A lysine near the C terminus of the target, a putative pterin-4-alpha-carbinolamine dehydratase from Cyanophyceae, stood out in the binding site: acidic, basic and hydrophobic side chains of the starting antibody Fv all converged on it.

Target sequence: MATPAPLSKEELNVALSQISDWSIKDGKLHRQFQFASFVEAFGFMSSVALVAEAAGHHPEWFNVYNRVTIDLTTHDAGGITSKDIELASKVDKLAK

Starting Fv: VH: QVQLQQSGTELVMPGASVKMSCKASGYTFILDDMHWVKQRPGQGLEWIGSIFLSNGRISHNEKFKGKATLTVDESSSTAYMQLSSLTSEDSAVYFCSRESLVDENSNYWGQGTSVTVSS VL: DIVLTQSPAILSVSPGERVSFSCRASQNVLKFLHWYQQRTNESPRLIIKYAKDLQSGIPSRFSGSGSGTDFTLSINSVESEDIADYYCQQEFGLPRTFGGGTKLELK

Backbone model:
Amino acid sequence: MATPAPLSKEELNVALSQISDWSIKDGKLHRQFQFASFVEAFGFMSSVALVAEAAGHHPEWFNVYNRVTIDLTTHDAGGITSKDIELASKVDKLAK
Amino acid sequence: QVQLQQSGTELVMPGASVKMSCKASGYTFILDDMHWVKQRPGQGLEWIGSIFLSNGRISHNEKFKGKATLTVDESSSTAYMQLSSLTSEDSAVYFCSRESLVDENSNYWGQGTSVTVSS
Amino acid sequence: DIVLTQSPAILSVSPGERVSFSCRASQNVLKFLHWYQQRTNESPRLIIKYAKDLQSGIPSRFSGSGSGTDFTLSINSVESEDIADYYCQQEFGLPRTFGGGTKLELK
């Protein structure tokens, strides 16, 4: 499947209005999550891993105890694409 | 293969409430949304809202926020929708629809629950 | 709310003809536009996801195209089983919204 083109600034602004807890940091979609415990953070990451693998699109992320930081970008496109927006939306559902 | 079985036809009086169910059977992955959709004759389809089955996260169409209440019974994999303060505008067929976050070909619909609000 | 406008309201065609359904969004929805088929007295059935992705079990005569605000569903050779109402639906913004539908009927 062909790599989608990077979103224009206008398209990105429109997309961010729908995923308002995400921001742009260093050219990537960025969000930090905090959970009540490490186990909950790990469970969240495990669910994100399943969703990411099914989509064939994976986050850059790290975890310290109950905090998970996620950055999304499409390396082959050199920027943020609709694949990143789609994954961000799904990640938000997993983070209740 | 997942099947969605919805509760039966409801004949109700104006001002009453009705609670309908949507039960999933077959293999069910917990990374699923249950959506509810209204269809009045000749008026197409209208999204009511959704509930994420594993954690209860709700997304509502604001038009239905005071009308429809979405819940899930974790032990039976059954989603519920309660409609309150019924009027003739609520007479419709109501569908549940299951979507998976991990299977893009997984979009299943129940058979619909018909609600008729009569005087 | 994002309004989806489908045209025409009714398509009358002969078997074997190519037919196209139009859906126009009131704002940019990127690729987050889906197509449903609903036969008389049946539940809706997802046929195209993300503008172009044909769903499992849907005949290859169905295809989707477009992005942004203008989307097209096509059937390259209509069969009698294709007689149904067709709806576009966007999932870019909340609430999700459906178009008003296009009825496909045989001449």

That lysine, K93, belonged to a mostly helical surface that also presented E86 and K90, a nonpolar patch around L50 and V51, and an N-terminal stretch from E10 to Q18. Target residues carry no prefix here, whereas H: and L: mark the antibody's heavy and light chains, each numbered sequentially. Every structure and every effect on binding came from computation, and none was measured. Each mutant was built on, and compared with, the best design so far, termed the reference.

## Mutant 1

H:F52Y/L:Q27R/L:F32S altered two interface phenylalanines, H:F52 against K93 and L94 and L:F32 against I85 and E86, plus a glutamine that grazed V14. The mutant ranked far lower than the starting Fv. It could not be placed reliably on the target, so although loss of the light-chain ring was a plausible cause, no single mutation could be blamed.

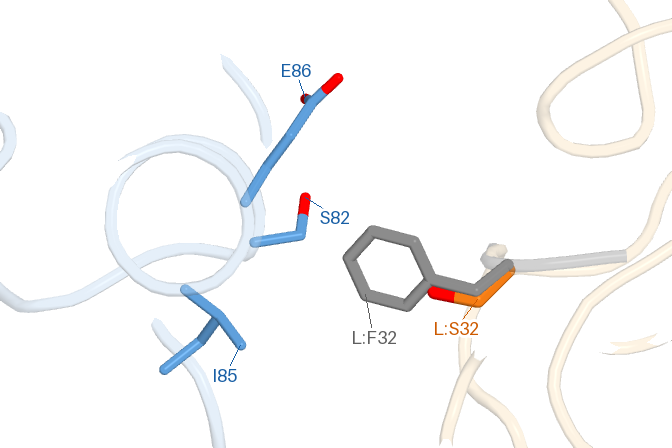
L:F32S overlaid on the reference pose near S82, I85 and E86, with the old side chain gray, the new one orange and target residues blue. Throughout, dashed lines are the polar contacts of just the one model drawn; a bond that most other predictions lack is treated as absent in the text.

## Mutant 2

H:F52E alone replaced the ring lying on K93 and L94 with an acid. This was expected to reduce affinity greatly, and no dependable complex emerged. Despite the nearby lysine, the position apparently needed nonpolar contact more than a countercharge.

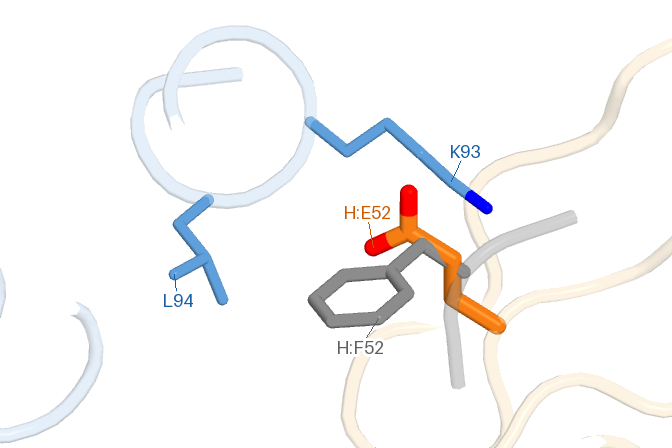
H:F52E beside K93 and L94.

## Mutant 3

In H:V102M/L:F32Q, the valine resting on L50 and V51 became a longer methionine, and the ring on I85 and E86 became an amide. The pair ranked far lower, with no well-defined binding mode. Crowding at the first site or lost packing at the second could have been responsible.

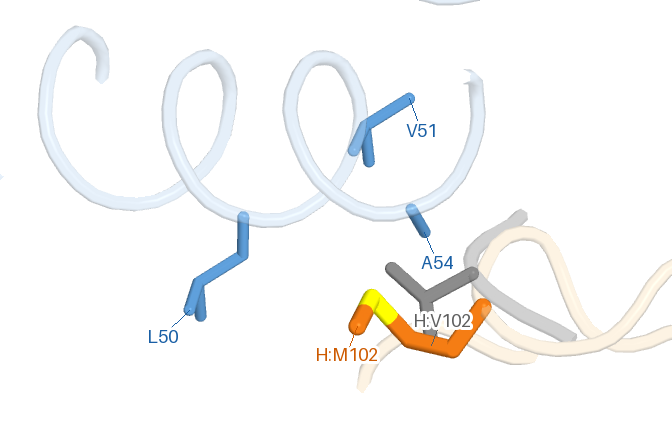
H:V102M with L50, V51 and A54.

## Mutant 4

H:R57F/H:E104D removed an arginine that lay along K93 and hydrogen-bonded to the D92 backbone, and shortened the acid paired with K90. It ranked higher and became the reference. H:F57 now leaned on K96, while H:D104 kept the K90 salt bridge and remained near the like-charged E86. H:N55 lost its contacts with K93 and K96. Removing a positive charge from among the target's lysines may have outweighed the lost hydrogen bonds, although neither mutation was tested alone.

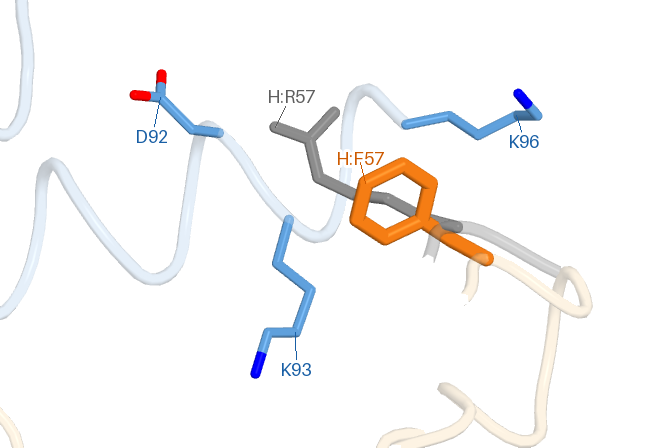
H:R57F among D92, K93 and K96.

## Mutant 5

H:F52G/H:V102S/L:Y50F deleted the ring on K93 and L94, put a polar residue in place of the valine on L50 and V51, and removed a hydroxyl bonded to E86. A large reduction in affinity was expected. The complex was too uncertain to interpret, but weakening three contact points at once probably left too little to hold it.

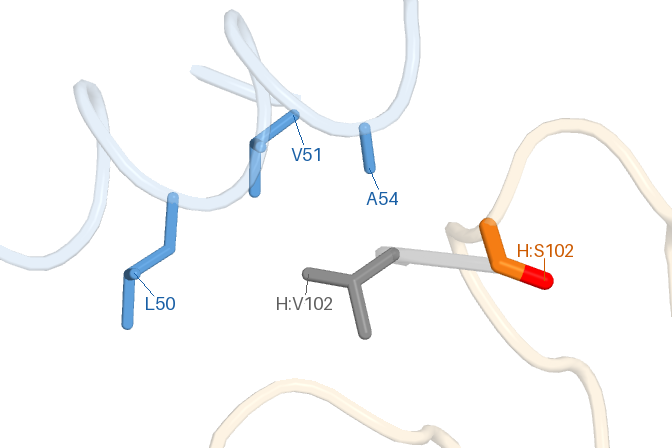
H:V102S facing L50, V51 and A54.

## Mutant 6

H:D33E/L:F32Y/L:G93A lengthened the acid bridged to K93, added a hydroxyl to the ring on I85 and E86, and added a methyl group at the fringe of Q18. The combination was expected to enhance affinity and was carried forward. H:E33 retained the salt bridge, and L:A93 stayed peripheral. L:Y32 gave up I85 and took over the hydrogen bond to E86 from L:Y50. Elsewhere, H:F52 left K93, while L:N28 reached V14 and L:L30 reached V14 and A15. A closer fit of CDR-L1 may explain the gain, though the mutations' shares were unresolved.

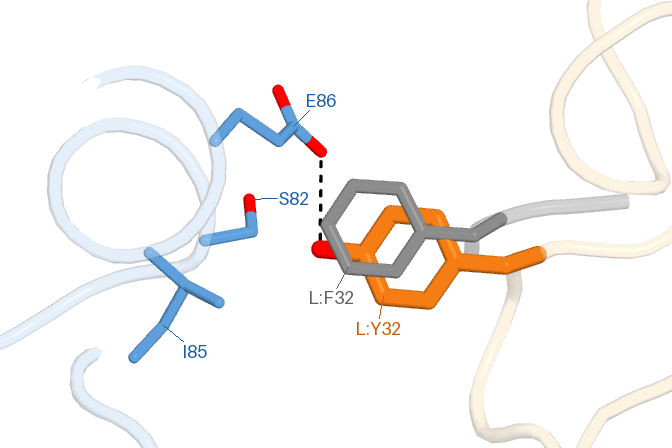
L:F32Y next to S82, I85 and E86.

## Mutant 7

Three phenylalanines changed in H:F29S/H:F52L/L:F92L: the first had no lasting target contact, the second touched L94, and the third covered V14 and Q18. The mutant ranked higher and replaced the reference. H:L52 lay against K93 and L:L92 against Q18. H:N55 regained its bond to the K93 backbone, H:F57 reached K93 and H:V102 reached A54. L:R96 no longer sat close to the like-charged K93, although L:K31 lost a bond to S82. The smaller, still hydrophobic leucines may have let neighbouring loops settle, but a contribution from H:F29S could not be excluded.

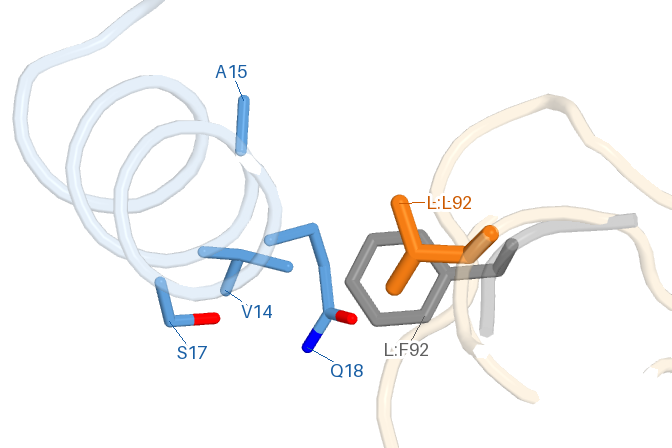
L:F92L with V14, A15, S17 and Q18.

## Mutant 8

H:N55D/H:L101F/L:A93L changed the asparagine bonded to the K93 backbone, the leucine nestled against K90 and L94, and the alanine skirting Q18. It ranked far lower and yielded no trustworthy complex. The ring may have been too bulky for the leucine's place, and aspartate lacks the side-chain donor needed to bond a backbone carbonyl.

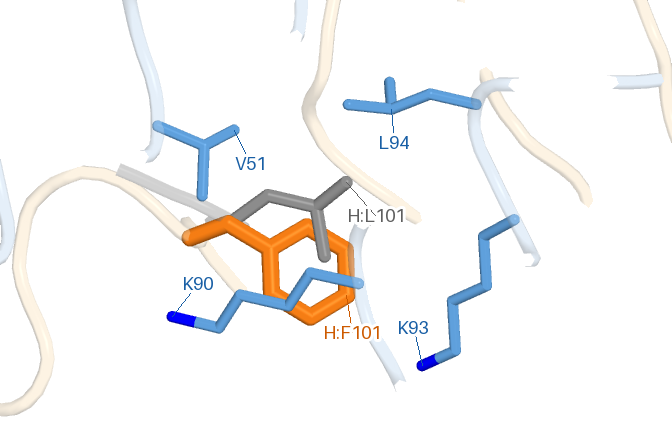
H:L101F superimposed on the reference pose, with V51, K90, K93 and L94.

## Mutant 9

H:L52P/H:F57W/H:L101K replaced residues touching, respectively, K93, both K93 and K96, and both K90 and L94. Affinity was expected to fall sharply, and the binding geometry was unresolved. A lysine introduced between target lysines was one likely liability, and distortion of CDR-H2 by proline another.

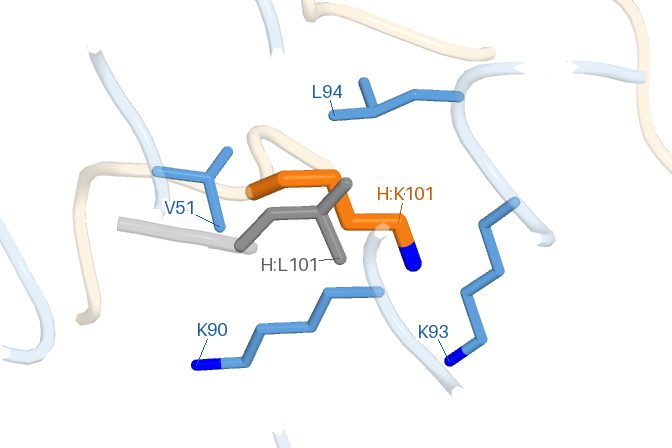
H:L101K amid V51, K90, K93 and L94.

## Mutant 10

H:L31W/H:F57W/L:L30F enlarged the heavy-chain leucine on L50, the ring on K93 and K96, and the light-chain leucine on E11 and V14. The result ranked far below the reference. No reliable contacts could be read, but at least one of these sites may have lacked room for the added bulk.

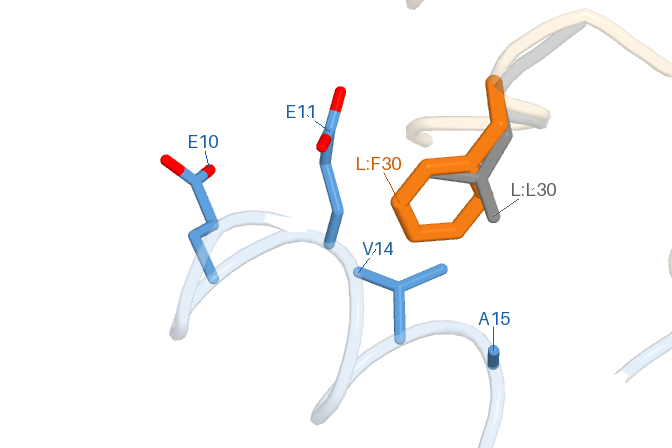
L:L30F laid onto the reference pose beside E10, E11, V14 and A15.

## Mutant 11

H:L101Y/L:L30F made aromatics of two leucines, the first against K90 and L94 and the second against E11 and V14. This was expected to reduce affinity severely, and the Fv found no settled orientation. Both positions may have preferred a compact aliphatic shape, though either mutation could have caused the loss.

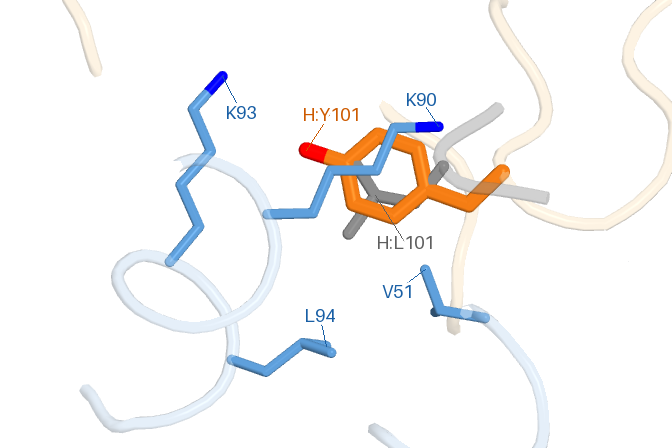
H:L101Y surrounded by V51, K90, K93 and L94.

## Mutant 12

H:V102T/H:D104V/L:L94Y changed the valine on L50, V51 and A54, the aspartate paired with K90, and a leucine in glancing contact with Q18. The ranking was essentially unchanged, and the reference was kept. Threonine, shaped much like valine, preserved the same packing. H:V104 lost the salt bridge but also the repulsion from E86, while L:Y94 hydrogen-bonded to K93 and L:R96 again approached that lysine. These gains and losses may have cancelled.

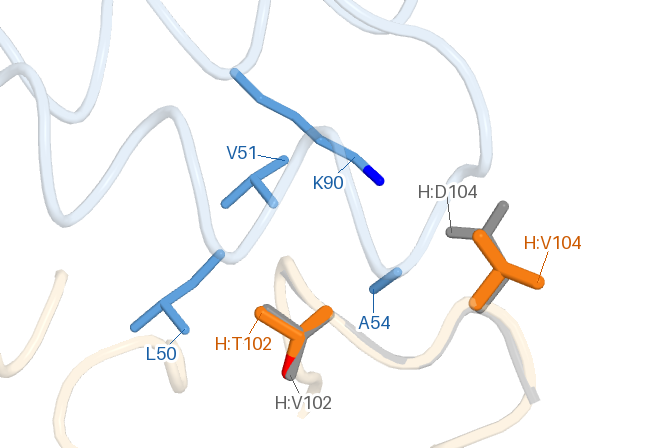
H:V102T and H:D104V with L50, V51, A54 and K90.

## Mutant 13

H:E33Q neutralized the glutamate that lay against K93 and formed a salt bridge with it. This one mutation ranked far lower and left the complex ill-defined. Because glutamine nearly matches glutamate in size, the negative charge itself was most likely what mattered.

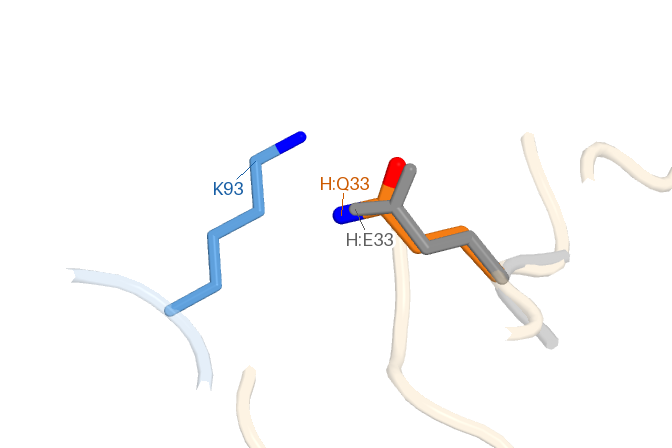
H:E33Q placed on the reference pose opposite K93.

## Mutant 14

L:L30Y put a phenol in place of the leucine on E11 and V14. It was expected to reduce affinity markedly. The tyrosine kept E11 but lost V14, L:L92 came off Q18, and the distant H:D104 salt bridge to K90 broke. New contacts from L:A93 and L:L94 to Q18, and from H:N55 to K96, did not compensate. Such widespread changes suggested that the ring had shifted the whole Fv.

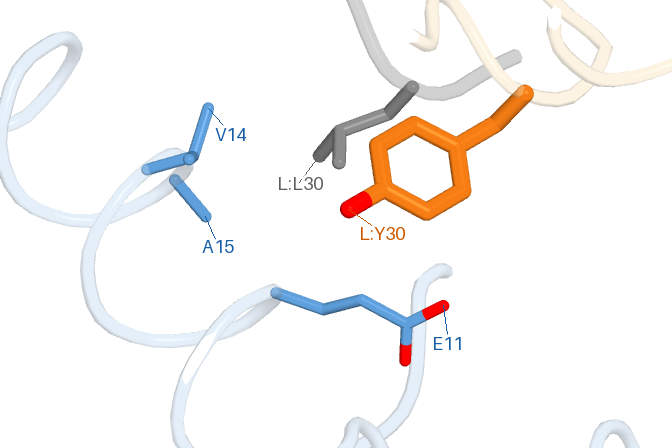
L:L30Y alongside E11, V14 and A15.

## Mutant 15

L:L92V shortened the leucine resting on Q18. The mutant ranked lower. Valine only brushed Q18, which implied that the position needed the reach that leucine and phenylalanine had both supplied.

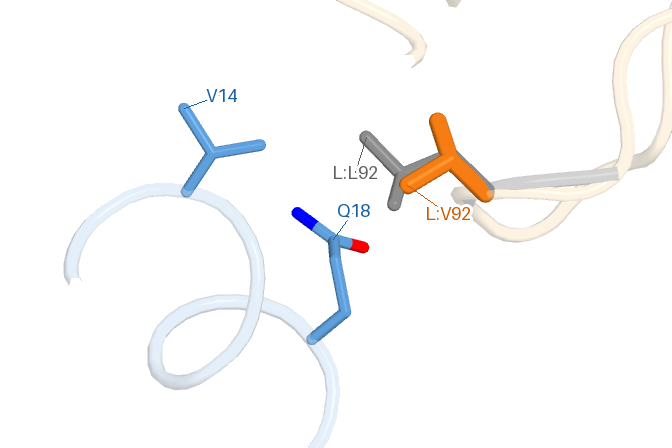
L:L92V near V14 and Q18.

## Mutant 16

H:D104P/L:K31Y/L:Y32F replaced the salt-bridge partners of K90 and E86, respectively, and removed the tyrosine hydroxyl bonded to E86. Reduced affinity was expected. H:P104 made no persistent contact, L:Y31 hydrogen-bonded to E86 and the S82 backbone, and L:F32 covered I85 and E86. L:Y50 also met E86, and L:R96 drew near K93. The neutral contacts seemingly could not repay the lost charge pairs, and proline may also have strained CDR-H3.

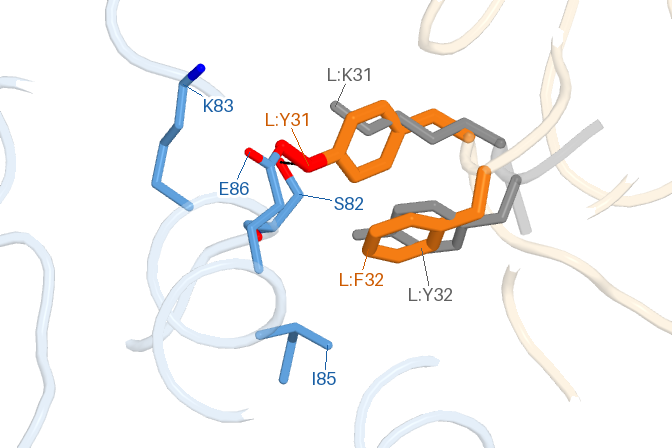
L:Y32F and L:K31Y with S82, K83, I85 and E86.

## Mutant 17

H:S54I placed a branched hydrophobic residue where serine had made no stable contact. It was expected to enhance affinity and was retained. H:I54 touched S47 and L94 only lightly, and L:K31 recovered its hydrogen bond to S82. Some extra nonpolar burial at the rim was plausible, but these small changes did not fully explain the gain.

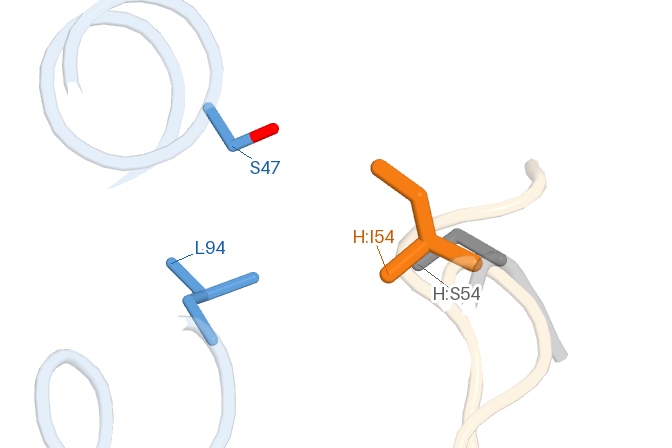
H:S54I beside S47 and L94.

## The resulting interface

Mutant 17 was the best design overall and ranked far higher than the start. It carried H:F29S/H:D33E/H:F52L/H:S54I/H:R57F/H:E104D and L:F32Y/L:F92L/L:G93A.

Final Fv: VH: QVQLQQSGTELVMPGASVKMSCKASGYTSILDEMHWVKQRPGQGLEWIGSILLINGFISHNEKFKGKATLTVDESSSTAYMQLSSLTSEDSAVYFCSRESLVDDNSNYWGQGTSVTVSS VL: DIVLTQSPAILSVSPGERVSFSCRASQNVLKYLHWYQQRTNESPRLIIKYAKDLQSGIPSRFSGSGSGTDFTLSINSVESEDIADYYCQQELALPRTFGGGTKLELK

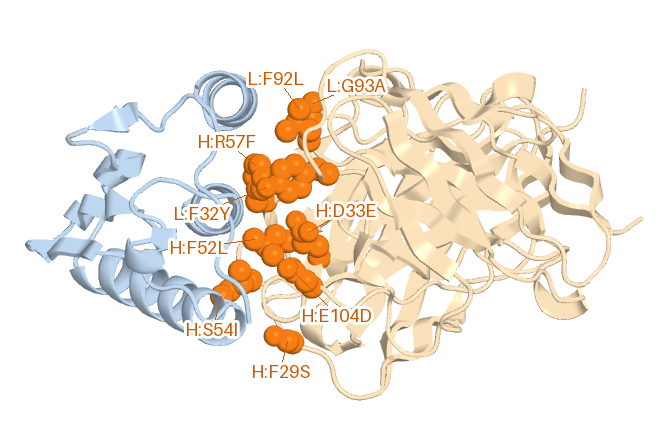
The whole final complex, with the target pale blue, the binder pale orange and side chains that differ from the start as orange spheres.

The predictions favored a binder that met both the charge and the hydrocarbon stem of K93. This meant an acid at H:33, a hydrophobic residue such as leucine at H:52 and, in the best designs, phenylalanine at H:57 spanning K93 and K96, with H:N55 bonding to their backbones. E86 was best served by L:K31 and L:Y32, which supplied a salt bridge and a hydrogen bond. The acid at H:104 appeared more dispensable, perhaps because its attraction to K90 came with repulsion from E86.

Elsewhere the predictions favored aliphatic side chains of moderate size: leucines at H:31 on L50, H:101 on K90 and L94, and L:30 and L:92 on the N-terminal helix, with a valine-shaped residue at H:102 and isoleucine at H:54. The clearest changes to avoid, each tested alone, were neutralizing H:33, placing an acid at H:52, enlarging L:30 to tyrosine and shortening L:92 to valine. Aromatics or lysine at H:101, tryptophan at H:57 and small polar residues at L:32 were also disfavored, but were seen only alongside other mutations.